# Fitting a minibinder to a bacterial purine-nucleoside phosphorylase

How do you cover a surface that mixes greasy side chains, exposed backbone and charges? Burying hydrocarbon is usually favorable, but a polar group stripped of water needs a new partner. This site on a bacterial purine-nucleoside phosphorylase poses that problem for a 92-residue minibinder, which meets it mainly with its third and fourth helices.

Target sequence: MKVISACLIGCECRYDQKSCLDQELEQLLREGKAIPVCPEQLGGLPTPRPPAEIIGGTGEDVLDGKARIIDDTGRDVTEEFLMGANQALKLAKTVGATSAILKENSPSCGSSFVYDGSFSGKKVPGVGLTAALFRRNGIEVTSEAKTSNE

Starting binder: DREKYKKLFKKLEEKLEKKETYKEFKEFLNELQEVVEIIPLSPESKIRARKMLFFVESLIEEKEKKKIVKGAFQNTLFSMKMILLYELKYNQ

All structures and binding effects here are model predictions, and experiments might show otherwise. Each mutant is built on the best design so far and compared with it.

## F78N

Binder Phe78, on helix 4, rests against target Ala6, Ile9, Gly10 and Pro36. What happens when a small amide replaces the ring?

Predicted affinity is about the same, and Phe78 stays. Asn78 hydrogen-bonds to target Gln41, while binder Met82 picks up target Cys11. These gains may offset the lost packing.

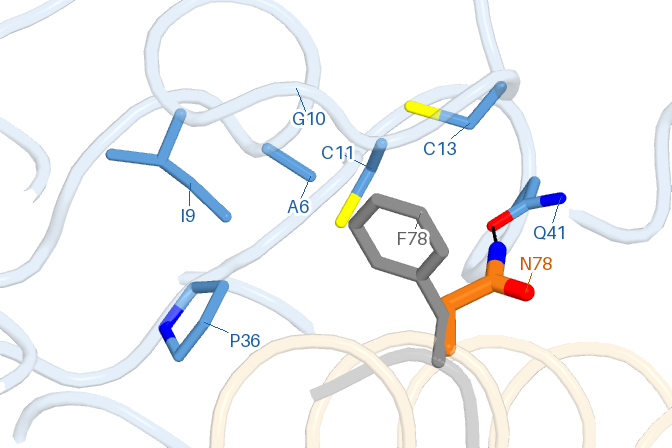
F78N, with the old side chain in gray, the new one in orange and target residues, including Ile9, Pro36 and Gln41, in blue. Here and below, any dashes link polar atoms that lie close in one sampled model; the text goes by what most predictions agree on, which may be fewer bonds.

## E62H

On helix 3, binder Glu62 only grazes target Lys90. How does histidine fare there?

It comes out behind in the prediction. His62 finds no lasting partner, and binder Asn75 loses its hydrogen bond to the backbone of target Pro36. The glutamate may offer a useful attraction to the lysine even without close contact.

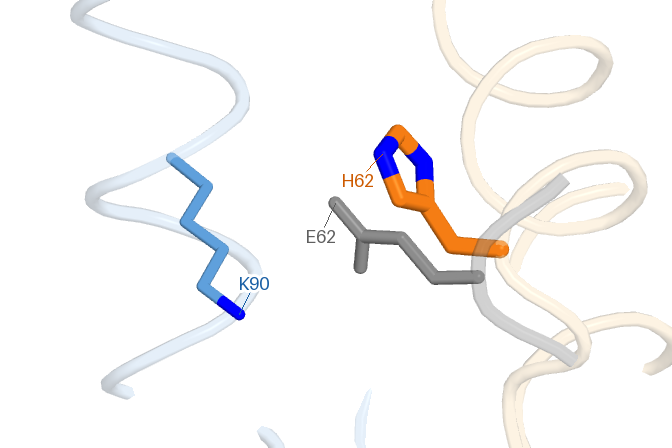
E62H beside target Lys90.

## K89H

Binder Lys89, on helix 4, forms a salt bridge with target Glu26. Does a switch to histidine matter?

The prediction hardly moves, so lysine remains. His89 makes no steady contact, suggesting that the bridge adds little, as is common when water competes for both charges.

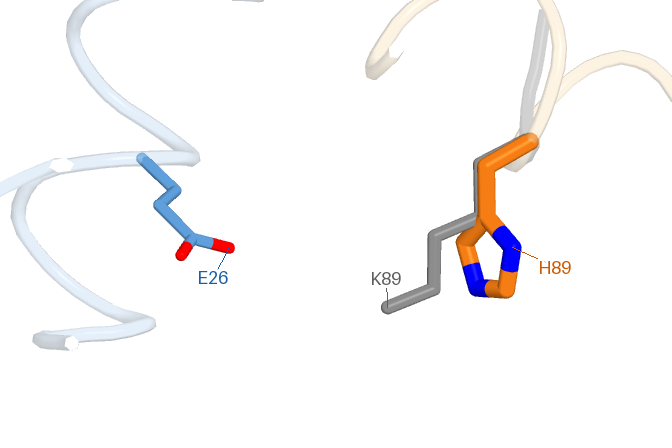
K89H with target Glu26.

## M52A

Binder Met52 reaches from helix 3 to target Ile35. What does trimming it to alanine do?

Predicted affinity falls sharply. The mutant cannot be placed reliably on the target, so its contacts are unknown. Methionine plausibly fills a nonpolar space that a methyl group leaves empty.

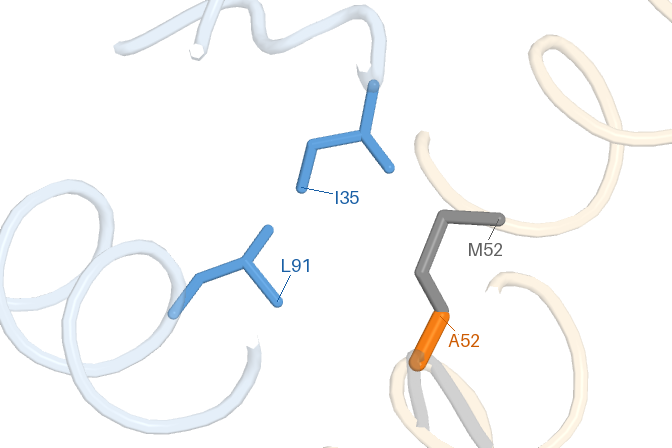
M52A laid onto the earlier design's pose, with target Ile35 and Leu91.

## S79A

Binder Ser79, on helix 4, touches target Pro36 and hydrogen-bonds to its backbone. What if alanine removes the hydroxyl?

Predicted affinity rises, and S79A is carried forward. Ala79 keeps the proline contact without the bond. Perhaps that bond never repaid the cost of dehydrating the hydroxyl, and alanine also favors a helix.

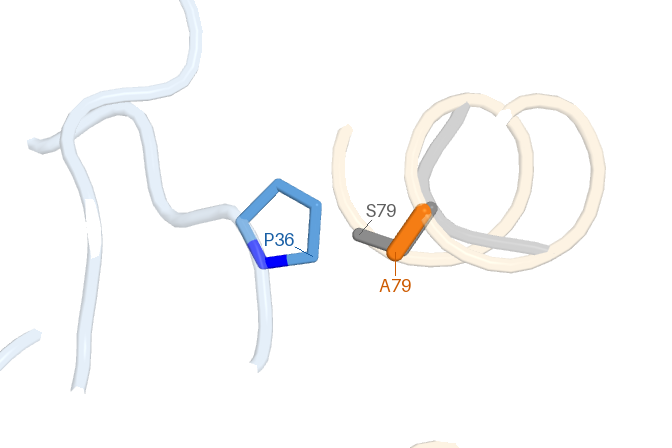
S79A next to target Pro36.

## I68V

Binder Ile68, on helix 4, contacts target Gly43, Met83 and Gln87. How does valine, one carbon smaller, compare?

The two are roughly level in the prediction, and the mutation is not adopted here. Val68 gives up only the glycine contact, which seems dispensable, while binder Tyr86 gains one with target Arg30.

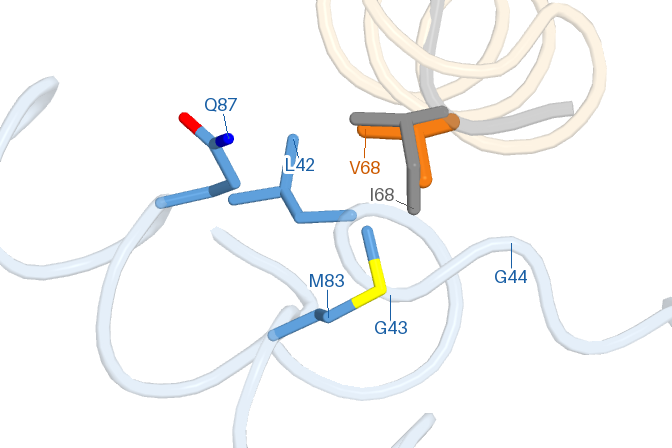
I68V among target residues including Gly43, Met83 and Gln87.

## F55D/Q74D/F78L/A79I

Binder Phe55, on helix 3, lies against target Gln87, Lys90 and Leu91. On helix 4, Gln74 meets target Gln41, Phe78 covers target Ala6, Ile9 and Pro36, and Ala79 touches that same proline. What comes of changing all four?

The modelled interface deteriorates badly, leaving no trustworthy pose. Aspartate may be costly where a ring was buried, or isoleucine may crowd the proline, but no single mutation can be blamed.

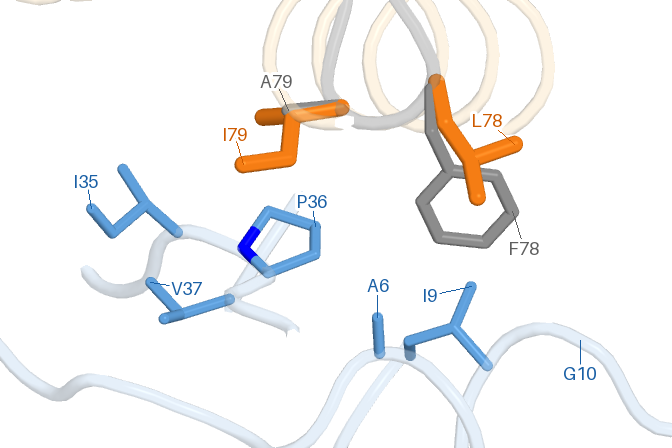
F78L/A79I laid onto the earlier design's pose, with target residues including Ala6, Ile9 and Pro36.

## A72V

Binder Ala72, on helix 4, just brushes target Leu42. What does a larger side chain bring?

Valine is expected to hurt. It does settle against the leucine, but binder Arg48 loses its hydrogen bonds to the backbone of target Leu29 and Ala34. The extra bulk may nudge the binder out of position.

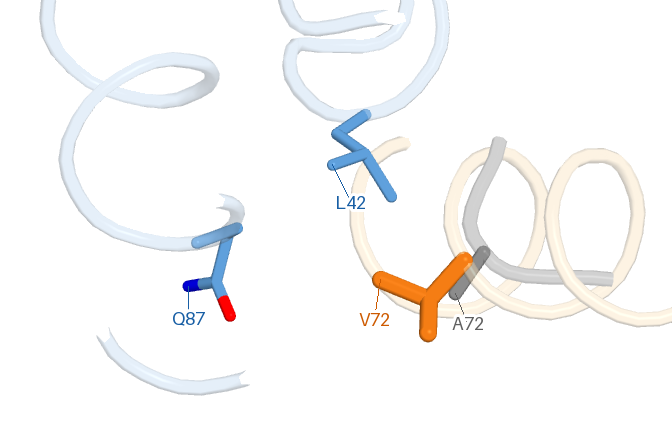
A72V with target Leu42 and Gln87.

## E64I/I68V/Y86F/Y90A

Binder Glu64, in a loop, hydrogen-bonds to target Gln87. Along helix 4, Ile68 touches target Gly43, Met83 and Gln87, Tyr86 meets target Glu26 and Leu29, and Tyr90 leans on target Arg30. How does a less polar set perform?

It comes out ahead in the prediction, and all four mutations are kept. Phe86 spans target Ile9, Glu26, Leu29 and Arg30, and Ala90 still touches that arginine. Val68 retains only target Met83, and Ile64 has no steady partner.

Broader packing by Phe86 is a plausible explanation, but contacts shift elsewhere too, and the credit belongs to the group. Only I68V has been tried alone, with little effect.

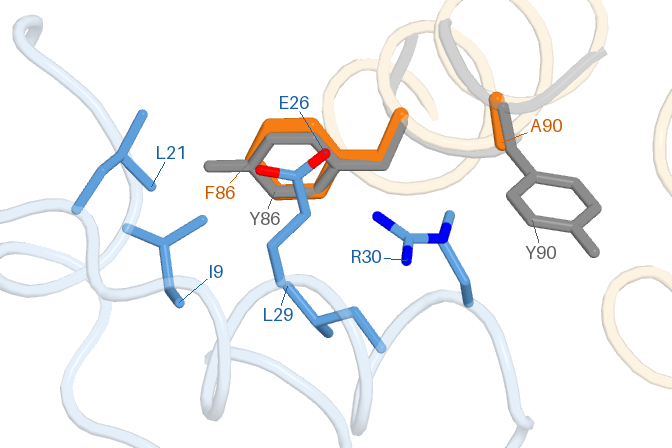
Y86F/Y90A with target residues including Ile9, Glu26, Leu29 and Arg30.

## R48L

Binder Arg48, on helix 3, lies along target Met1, Gly32 and Ile35 and hydrogen-bonds to the backbone of target Leu29 and Ala34. What happens with leucine, whose side chain cannot make such bonds?

The modelled interface improves, and R48L joins the best design so far. Leu48 keeps the packing partners and adds target Val95. This largely nonpolar patch probably suits a side chain that can be buried without dehydrating a charge.

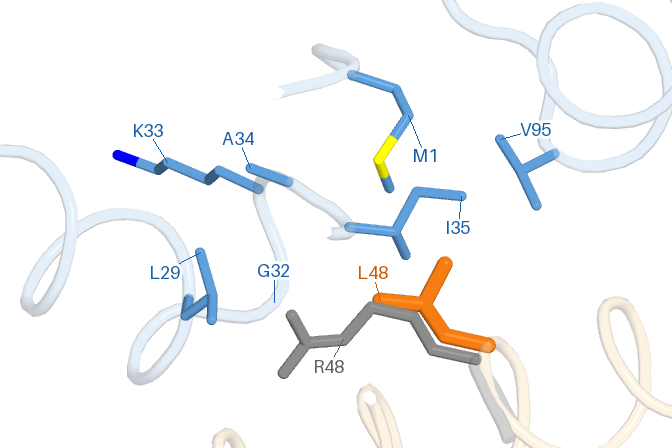
R48L amid target residues including Met1, Gly32, Ile35 and Val95.

## L29A/I83T/F86D/E87Q

The binder's own Leu29, on helix 2, has no steady target contact. On helix 4, Ile83 touches target Leu29, Phe86 covers target Ile9, Glu26, Leu29 and Arg30, and Glu87 also meets that arginine. How do these four replacements fare together?

Predicted affinity is lower. Asp86 forms a salt bridge with target Arg30, and Gln87 bonds to that residue's backbone. However, the aspartate sits near the like charge of target Glu26, which loses its bridge to binder Lys89, and Thr83 scarcely reaches target Leu29. Repulsion and lost packing may outweigh the new bonds, though the mutations' effects cannot be separated.

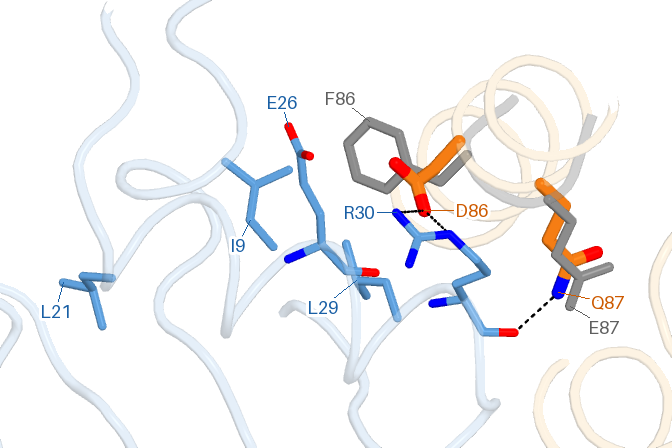
F86D/E87Q with target residues including Glu26, Leu29 and Arg30.

## M80I

Binder Met80 sits on helix 4 without a regular partner on the target. Does isoleucine change anything?

Predicted affinity is essentially unchanged, and methionine stays. Ile80 also makes no steady contact, which probably explains the tolerance. A salt bridge appears between binder Lys65 and target Glu79, without evident benefit.

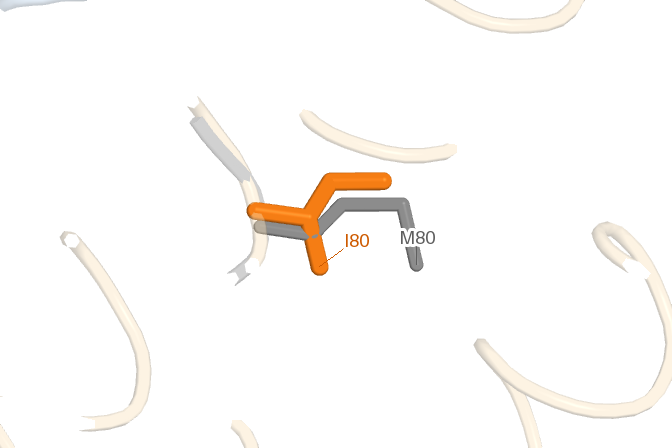
M80I, with no target residue near enough to draw.

## K51T

Binder Lys51, on helix 3, rests against target Val95. How does the shorter threonine do?

It comes out far behind in the prediction. Thr51 touches target Thr94 instead. Although binder Lys65 gains contacts, binder Ser58 loses its hydrogen bond to target Lys90, and binder Ile83 leaves target Leu29. Lysine's long hydrocarbon stem may help seat the helix in a way that a short, branched residue cannot.

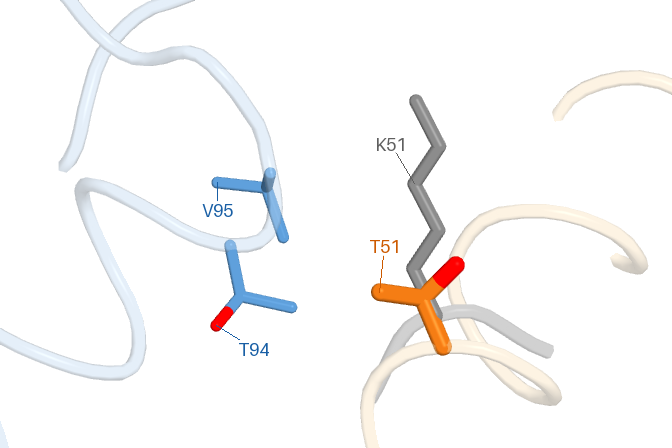
K51T beside target Thr94 and Val95.

## N75A

Binder Asn75, on helix 4, hydrogen-bonds to the backbone of target Pro36 and Cys38 and touches target Leu42. What follows when alanine removes the amide?

Predicted affinity falls steeply. Ala75 keeps the leucine contact but makes neither bond, probably leaving target backbone groups covered and without a partner.

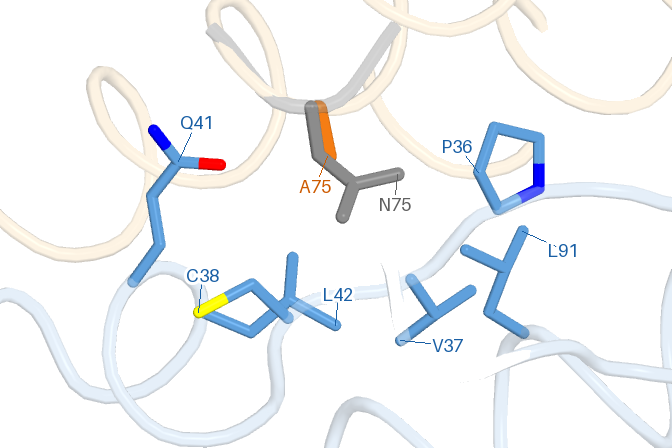
N75A with target residues including Pro36, Cys38 and Leu42.

## N75Y

What if binder Asn75, with those same backbone bonds and leucine contact, becomes the larger tyrosine?

This mutation is expected to hurt greatly. Tyr75 contacts target Val37, Cys38 and Leu42, and hydrogen-bonds to target Gln41 and the Cys38 backbone. But the bond to target Pro36 is gone, the pose shifts, and binder Lys67 loses its salt bridge to target Glu80. Together with the alanine result, this suggests that the position needs both asparagine's compact size and its bonding geometry.

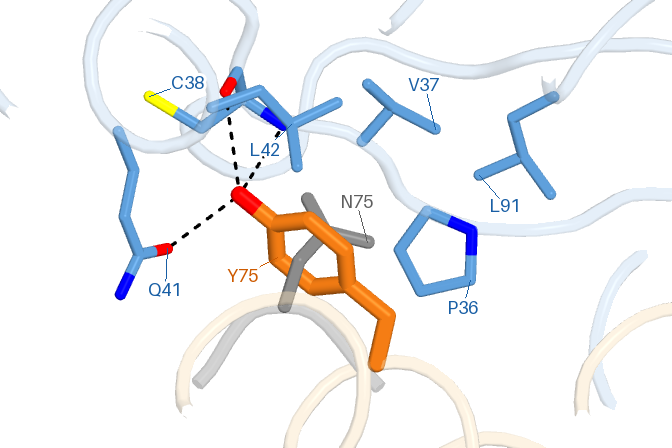
N75Y with target residues including Val37, Cys38, Gln41 and Leu42.

## The final design: R48L/E64I/I68V/S79A/Y86F/Y90A

The overall best design comes out far ahead of the start in the prediction, and its interface is modelled with confidence.

Final sequence: DREKYKKLFKKLEEKLEKKETYKEFKEFLNELQEVVEIIPLSPESKILARKMLFFVESLIEEKIKKKVVKGAFQNTLFAMKMILLFELKANQ

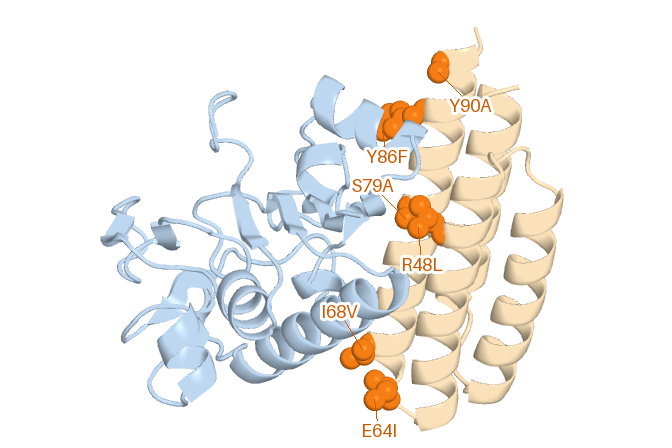
The final complex, with the target in pale blue, the binder in pale orange and side chains that differ from the start as orange spheres.

## What this target wants

On binder helix 3, the predictions favor hydrocarbon with enough reach: Leu48 and Met52 against target Ile35, and the stem of Lys51 against target Val95. Binder Phe55 covers target Leu91, though it is never tested alone, and glutamate is preferred to histidine at position 62, near target Lys90.

On helix 4, they favor Asn75 as a polar anchor to the target backbone, flanked by small alanines at 72 and 79. Phenylalanine at 86 and alanine at 90 suit the region around target Leu29 and Arg30, at least as part of a group. Binder positions 68, 78, 80 and 89 each tolerate the one substitution tried there alone.

The predictions argue against shortening binder Met52 or Lys51, replacing Asn75 or enlarging Ala72. More tentatively, they disfavor aspartate in place of the rings at 55 and 86.